# Computed substitutions in a nanobody against a DUF3572 family protein

The target is a DUF3572 family protein from Phaeovulum; the sequence used may be one domain of it.

Target sequence: MRIGQDTAEDLAASATIWLAGDPEIAGGFLSATGLAPEDLAQVAGDRGFLLAVLDYLLQRDDWVLAFARDQGIDPALPMLARQVLAGRAGMNWT

Starting nanobody: QVQLVESGGGLVQAGGSLRLSCAASGSIDDILAMGWYRQAPGKQRELVAAILDFDLIIYADSVKGRFTLSRDNAKNTVYLQMNSLKPEDTAVYYCNVRSYESYWGQGTQVTVSS

The predicted pose of the binder on its target:
Amino acid sequence: MRIGQDTAEDLAASATIWLAGDPEIAGGFLSATGLAPEDLAQVAGDRGFLLAVLDYLLQRDDWVLAFARDQGIDPALPMLARQVLAGRAGMNWT
Amino acid sequence: QVQLVESGGGLVQAGGSLRLSCAASGSIDDILAMGWYRQAPGKQRELVAAILDFDLIIYADSVKGRFTLSRDNAKNTVYLQMNSLKPEDTAVYYCNVRSYESYWGQGTQVTVSS
Repeated sequence: MRIGQDTAEDLAASATIWLAGDPEIAGGFLSATGLAPEDLAQVAGDRGFLLAVLDYLLQRDDWVLAFARDQGIDPALPMLARQVLAGRAGMNWT
Repeated sequence: QVQLVESGGGLVQAGGSLRLSCAASGSIDDILAMGWYRQAPGKQRELVAAILDFDLIIYADSVKGRFTLSRDNAKNTVYLQMNSLKPEDTAVYYCNVRSYESYWGQGTQVTVSS
């Protein structure tokens, strides 16, 4: 199963929307990234933000399964999307 | 006890326009996101556009510049203006309301002929 760059970004955007609907998951993400809720409008389209969202989601198999079930998608897609985004964005050390 | 009423789909020629609407009613305490997803036959459901708190709007890359999402908060209604439609936009379009849980509409067919 292969996905393109645009599909990977769209999947990560969907994951962002999904985690925003659960205050505990969203709160953990904001804590882990150091973002405040009001910062989201400024970063929500950034590849680095989208990669961070997928990395966070992928820490828990139950979250991946819940997200995939909510979206009606193959639960393997979040990892594929993460790999696609990381291949272009993740080569610089921070 | 949440009801979503979708309208506006149909058949249109390439380059044409359609406007979808989705009205939410019932016991939705805190709406965190409203928007649209689509699914073409044999494909995975994908985001089209969603509006979150603070008037943050997220668009799929494939629709940026062609589709515009707007919201009427007094009516709990979102509208998707779809311009410059292409055959690859053909799909069933689903309204989504995200609060504590997700609520999905029944879907409305959009077909773009070449």

Structures and outcomes here are both computed: rankings come from predicted interface scores, not from measured affinities. Numbering runs sequentially along each chain shown.

## Trial 1: p.Tyr100Phe

This substitution in CDR3 of the starting nanobody removed a hydroxyl and kept the aromatic ring. The starting design had no reliably modelled interface, so no target contact could be assigned to Tyr100. Predicted affinity was essentially unchanged, and the parent stayed as it was. Phe100 had no dependable placement either, so the contacts cannot say whether the hydroxyl mattered.

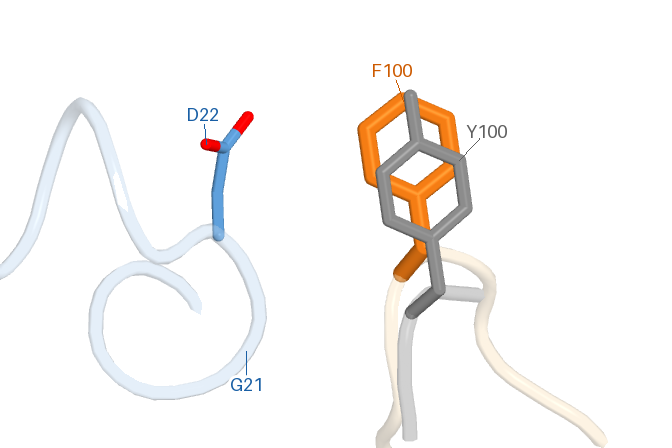
Close-up of p.Tyr100Phe, with the old side chain in gray, the new one in orange and target residues Gly21 and Asp22 in blue. Only one of the repeated predictions is pictured each time, with dashes for its possible hydrogen bonds; the discussion ignores those that don't recur across predictions.

## Trial 2: p.Phe54Ile and p.Ser99Thr

Here a CDR2 aromatic became a smaller aliphatic residue, and a CDR3 serine gained a methyl group. Neither old residue had a reliable contact in the parent. The pair was predicted to boost binding, and both substitutions were carried forward. Ile54 now lay against the target's Leu40, while Thr99 made only faint contact with the target's Gly21. Nonpolar Ile54 is a natural match for Leu40, but the two changes came together, so neither can take the credit.

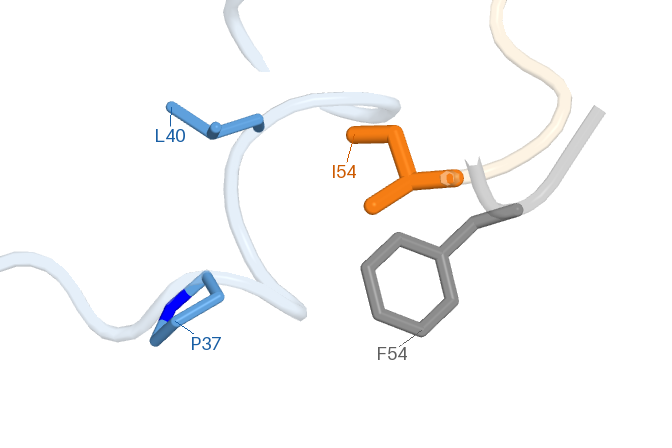
Close-up of p.Phe54Ile, with target residues Pro37 and Leu40.

## Trial 3: p.Leu32Val and p.Leu52Tyr

In the new parent, Leu32 of CDR1 packed against the target's Gly21 and Pro23, and Leu52 of CDR2 against the target's Ile17. One substitution trimmed an aliphatic side chain; the other brought in a large aromatic with a hydroxyl. The calculation strongly disfavored the pair, and the parent was kept. The modelled interface was no longer dependable at either position. Tyrosine's bulk and polarity may have suited the Ile17 contact poorly, but this trial could not separate the two changes.

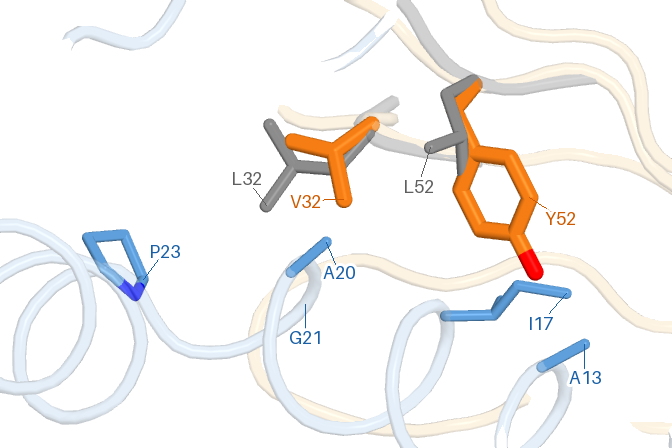
Close-up of p.Leu32Val and p.Leu52Tyr, laid onto the parent's pose, with target residues Ala13, Ile17, Ala20, Gly21 and Pro23.

## Trial 4: p.Ile58Val

Ile58, in CDR2, also packed against the target's Ile17. Valine is shorter by one carbon and otherwise similar. By the model, the variant was much less likely to bind, so Ile58 stayed. No trustworthy contact remained for Val58. Lost nonpolar surface is a plausible cause, though so large a drop from so small a change is not fully explained.

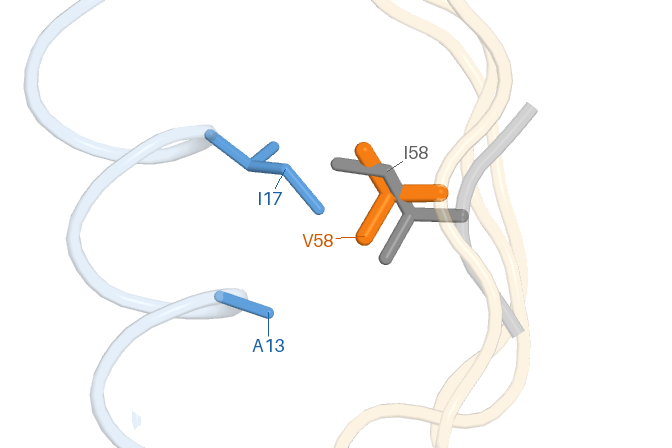
Close-up of p.Ile58Val, with target residues Ala13 and Ile17.

## Trial 5: p.Leu52Met

Leu52 was changed alone this time, from a branched side chain to a longer, flexible one that is still largely nonpolar. In the parent it rested against the target's Ile17. Predicted affinity decreased greatly, and the substitution was dropped. Met52 could not be placed with confidence. Since methionine is also nonpolar, the result hints that side-chain shape matters here, not only greasiness.

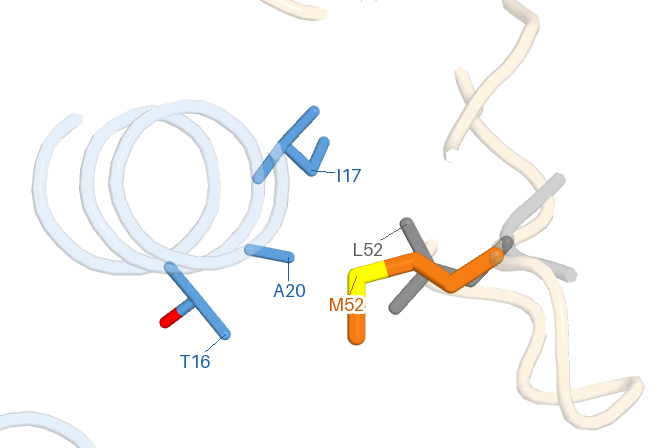
Close-up of p.Leu52Met, with target residues Thr16, Ile17 and Ala20.

## Trial 6: p.Leu32Val

The CDR1 substitution from trial 3 now stood alone, with Leu52 intact. Leu32 still touched the target's Gly21 and Pro23 in the parent. Predicted affinity increased by a large margin, and Val32 was carried forward. Val32 settled against the target's Ala20, and Tyr100 gained a contact with the target's Asp22. Leu52 lost its packing on Ile17, and Arg98 lost a salt bridge with the target's Asp70. The smaller side chain probably fits better beside a small alanine. Set against trial 3, this result points to p.Leu52Tyr as the harmful half of that pair.

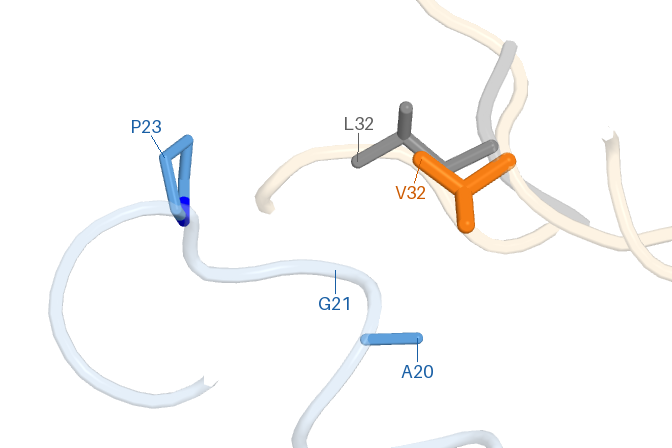
Close-up of p.Leu32Val, with target residues Ala20, Gly21 and Pro23.

## Trial 7: p.Ile58Val

The same CDR2 substitution was repeated in the new parent, where Ile58 only grazed the target's Ala13. It was again predicted to diminish binding, this time less severely, and was not kept. Val58 grazed Ala13 just as before. Elsewhere, Tyr37 gained a contact with the target's Gln71, while Trp104 lost its packing on Asp70. The smaller nonpolar surface may again be to blame, but the local contact itself did not change.

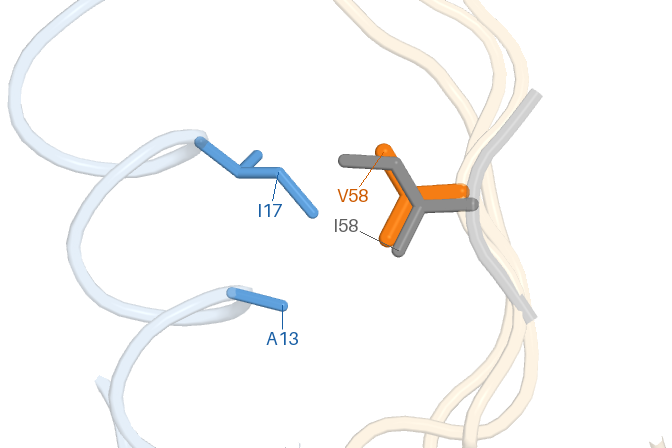
Close-up of p.Ile58Val, with target residues Ala13 and Ile17.

## Trial 8: p.Val32Ile and p.Tyr59Leu

Val32 packed against the target's Ala20, and Tyr59, in CDR2, lightly touched the target's Asp10. The pair lengthened the first side chain and removed an aromatic ring and hydroxyl from the second. The calculation disfavored it, and the parent stood. Ile32 kept the Ala20 contact, but Leu59 had no lasting one. Ala50 also lost its packing on the target's Ile17, while Arg98 gained a contact there. A nonpolar leucine has little to offer acidic Asp10, though the blame cannot be divided between the two changes.

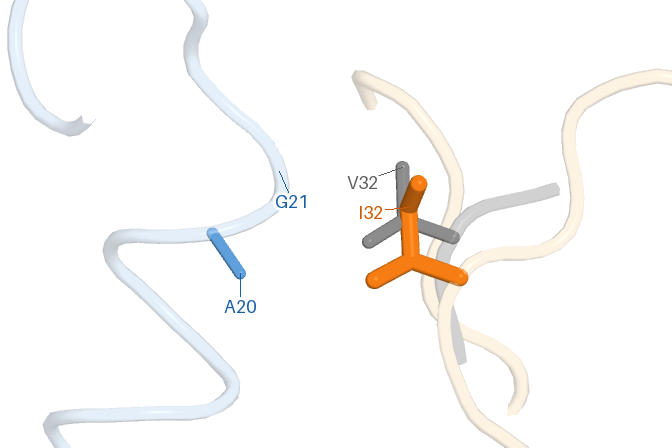
Close-up of p.Val32Ile, with target residues Ala20 and Gly21.

## Trial 9: p.Arg98Tyr and p.Thr99Ser

Both positions lie in CDR3. The side chain of Arg98 hydrogen-bonded to the backbone of the target's Trp18 and packed against Trp18 and Gly21; Thr99 only brushed Gly21. The pair was predicted to diminish binding severely, and it was discarded. Neither new residue had a reliable contact. A rigid aromatic ring may be a poor substitute for a long, flexible polar chain at position 98, but the double change leaves this open.

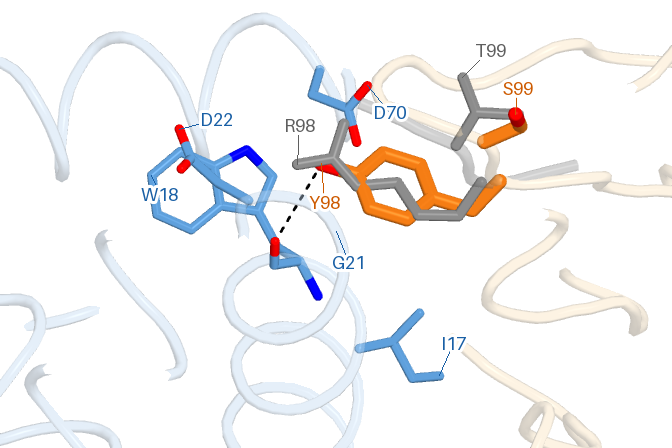
Close-up of p.Arg98Tyr and p.Thr99Ser, with target residues Ile17, Trp18, Gly21, Asp22 and Asp70.

## Trial 10: p.Ile58Glu

Ile58, still grazing the target's Ala13, was replaced by a negatively charged residue. By the model, binding became far less likely, and isoleucine was retained. Glu58 grazed both Ala13 and Ala44 on the target. Arg98 gained packing on Ile17, but Trp104 lost its contact with Asp70. A charged group beside nonpolar alanine side chains is the likely problem.

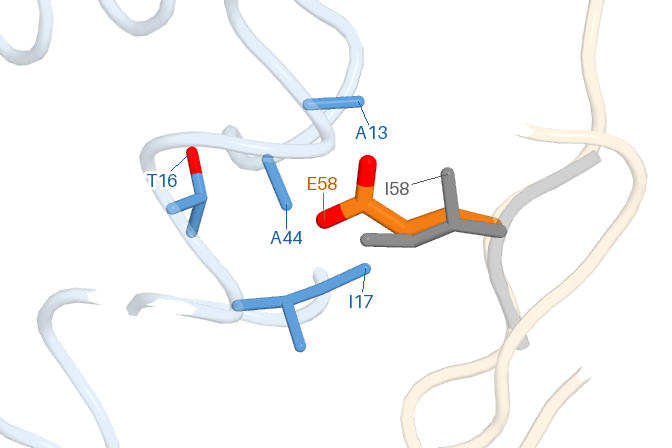
Close-up of p.Ile58Glu, with target residues Ala13, Thr16, Ile17 and Ala44.

## Trial 11: p.Arg98Gln and p.Tyr100Lys

Two CDR3 residues changed together. Arg98 held its hydrogen bond to the backbone of the target's Trp18 and packed on Trp18 and Gly21, while Tyr100 packed against the target's Asp22. The substitutions took the positive charge from position 98 and placed one at position 100. The calculation favored the pair, and both were carried forward. Gln98 packed against the target's Ile17 and Trp18. Lys100 stayed against Asp22 and formed a backbone-to-backbone hydrogen bond with Gly21. Val32 and Tyr37 gained contacts too, although Ser102 lost a hydrogen bond to Asp70. Lysine's positive charge plausibly suits acidic Asp22, but the separate contributions are unknown.

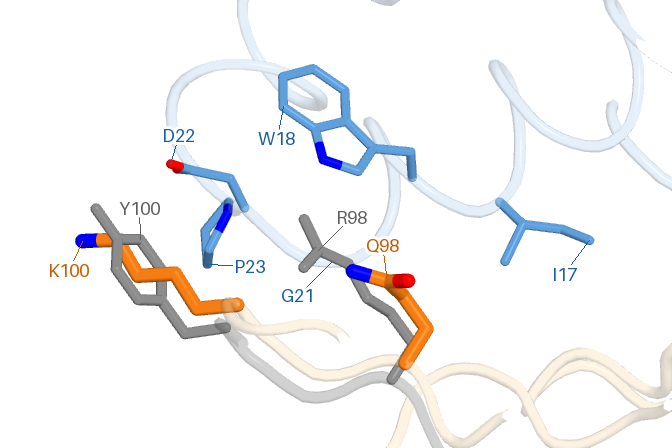
Close-up of p.Arg98Gln and p.Tyr100Lys, with target residues Ile17, Trp18, Gly21, Asp22 and Pro23.

## Trial 12: p.Leu56Asn

Leu56, in CDR2, packed against the target's Ala44. Asparagine is smaller and polar. Predicted affinity decreased sharply, so leucine remained. Asn56 moved to the target's Ala41, packing there and hydrogen-bonding to its backbone. Tyr37, Leu52 and Ile58 also gained contacts, so a longer list of contacts did not mean a better prediction. The likely cost was the loss of a nonpolar side chain next to Ala44.

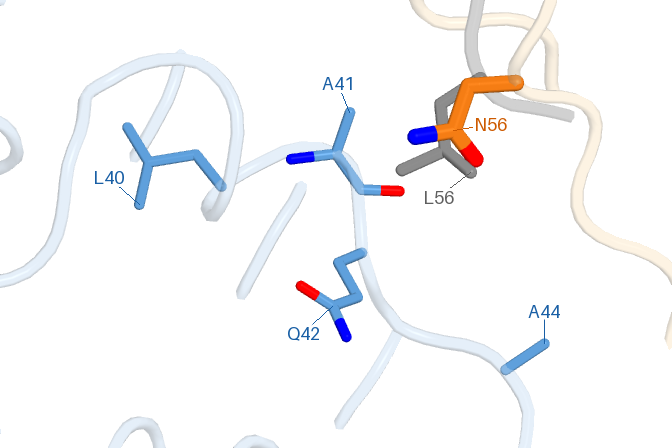
Close-up of p.Leu56Asn, with target residues Leu40, Ala41, Gln42 and Ala44.

## Trial 13: p.Val32Phe and p.Ser102Ile

Val32 now packed against the target's Ala20 and Gly21, and Ser102, in CDR3, against the target's Asp70. Both substitutions added nonpolar bulk. The pair was strongly disfavored by the calculation and went no further. Both new residues kept their predecessors' contacts, but Gln98 lost its packing on Ile17 and Trp18, and Lys100 its backbone hydrogen bond with Gly21. Phenylalanine's size may have disturbed the neighboring loop, though Ile102 could equally have contributed.

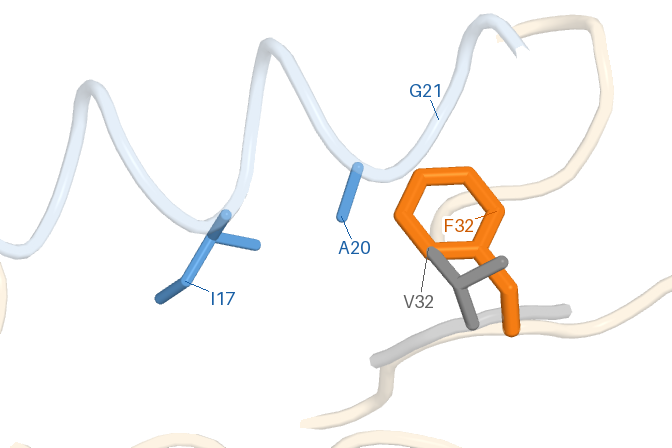
Close-up of p.Val32Phe, with target residues Ile17, Ala20 and Gly21.

## Trial 14: p.Ala33Leu and p.Lys100Arg

Ala33, in CDR1, lightly touched the target's Ile17. Lys100 packed on Asp22 and shared its backbone hydrogen bond with Gly21. One substitution enlarged a small residue; the other kept the positive charge on a bulkier group. The model made binding much less likely, and the parent was unchanged. Neither new side chain could be placed reliably. Added bulk at position 33 is a possible cause, but Arg100 cannot be cleared.

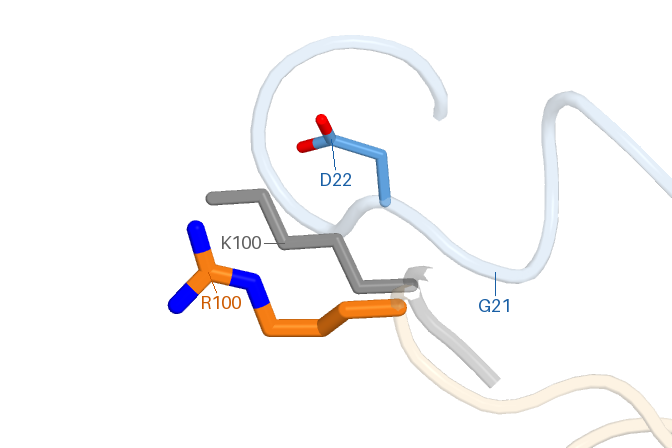
Close-up of p.Lys100Arg, laid onto the parent's pose, with target residues Gly21 and Asp22.

## Trial 15: p.Thr99Tyr and p.Ser102Asn

In CDR3, Thr99 brushed the target's Gly21 and Ser102 packed against Asp70. Both were replaced by larger polar residues. A large fall in predicted affinity followed, and neither was kept. Asn102 kept its packing on Asp70 and added a hydrogen bond, but Tyr99 found no stable contact. Gln98 lost Trp18, and Lys100 lost Asp22. Tyrosine's extra size may have upset the loop; the pairing prevents a firm assignment.

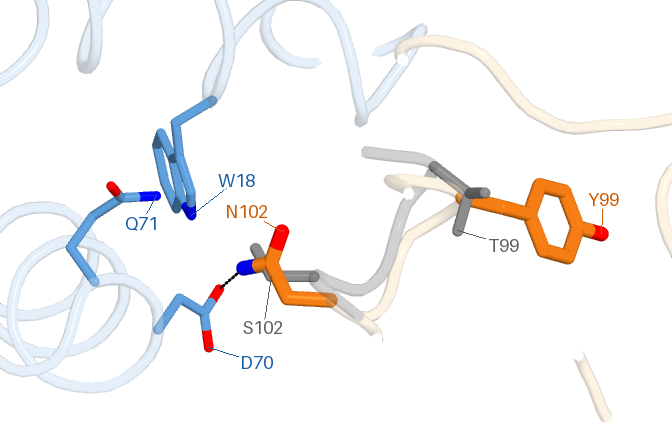
Close-up of p.Thr99Tyr and p.Ser102Asn, with target residues Trp18, Asp70 and Gln71.

## Trial 16: p.Val32Trp and p.Ala50Phe

Val32 packed against the target's Ala20 and Gly21, while Ala50, in CDR2, just reached Ile17. Large aromatics replaced both. The pair was predicted to diminish binding drastically, and the parent was retained. Neither aromatic had a trustworthy contact. Crowding is the probable reason, at one position or both.

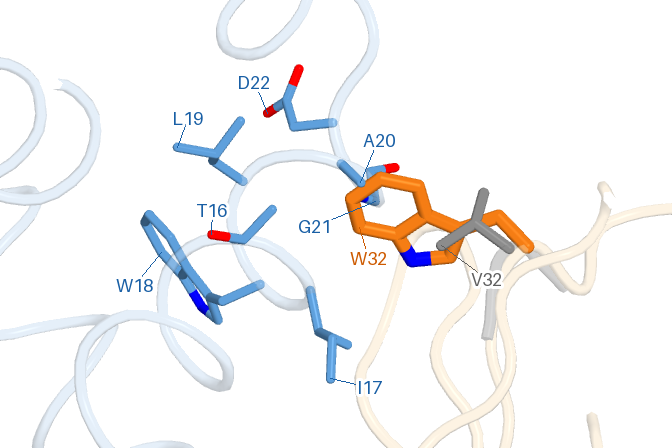
Close-up of p.Val32Trp, laid onto the parent's pose, with target residues Thr16, Ile17, Trp18, Leu19, Ala20, Gly21 and Asp22.

## Trial 17: p.Leu52Tyr and p.Leu56Phe

Two CDR2 leucines became aromatic. Leu52 lightly touched the target's Ile17, and Leu56 packed against Ala44. Predicted affinity again dropped steeply, and both leucines stayed. No dependable contact survived at either position. The rings may be too bulky for this surface; p.Leu52Tyr had also failed in trial 3, while p.Leu56Phe was never tested alone.

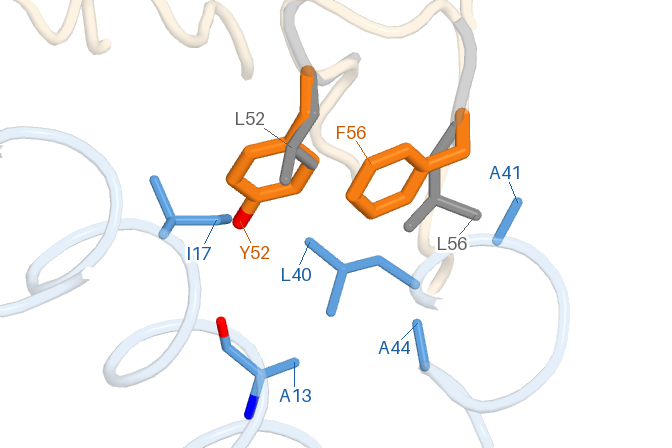
Close-up of p.Leu52Tyr and p.Leu56Phe, laid onto the parent's pose, with target residues Ala13, Ile17, Leu40, Ala41 and Ala44.

## The best design

The overall best was the design from trial 11, carrying p.Leu32Val, p.Phe54Ile, p.Arg98Gln, p.Ser99Thr and p.Tyr100Lys. Its predicted affinity was far above that of the starting nanobody, and its modelled interface was confident.

Final nanobody: QVQLVESGGGLVQAGGSLRLSCAASGSIDDIVAMGWYRQAPGKQRELVAAILDIDLIIYADSVKGRFTLSRDNAKNTVYLQMNSLKPEDTAVYYCNVQTKESYWGQGTQVTVSS

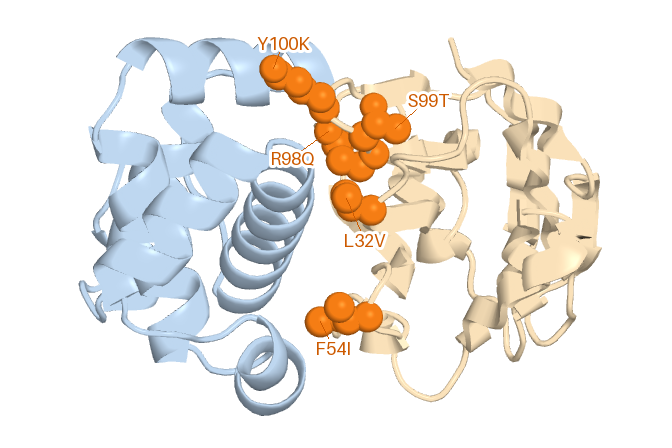
The whole final complex, with the target in pale blue, the binder in pale orange and the side chains that differ from the start as orange spheres.

## What this target wants from a binder

The predictions favor a compact, nonpolar side chain at binder position 32, facing the target's Ala20 and Gly21. Valine clearly outdid leucine; isoleucine, phenylalanine and tryptophan all accompanied losses, but each came with a second change.

In CDR2, they favor leucine at 52, isoleucine at 58 and leucine at 56, near the target's Ile17, Ala13 and Ala44. Methionine at 52, valine or glutamate at 58 and asparagine at 56 each did worse alone. These positions appear sensitive to shape as well as polarity, even where the modelled contact is light.

In CDR3, glutamine at 98, beside the target's Ile17 and Trp18, and lysine at 100, beside Asp22, were favored as a pair. Small residues at 99 and 102 were retained, though their replacements were never tested singly. Framework residues also contribute in the final model: Tyr37 contacts the target's Ser14 and Gln71, Leu47 contacts Ala13 and Ile17, and the side chains of Gln44 and Trp104 hydrogen-bond to the backbones of Asp74 and Asp70.

The calculations advise against added bulk near Ala20 and Ile17, and against polar or charged side chains beside Ala13 and Ala44. The target is also acidic around Asp6, Glu9 and Asp10, where the binder's own Glu46 and Asp61 place like charges nearby. Changing those two residues was not tested, so it remains an open idea.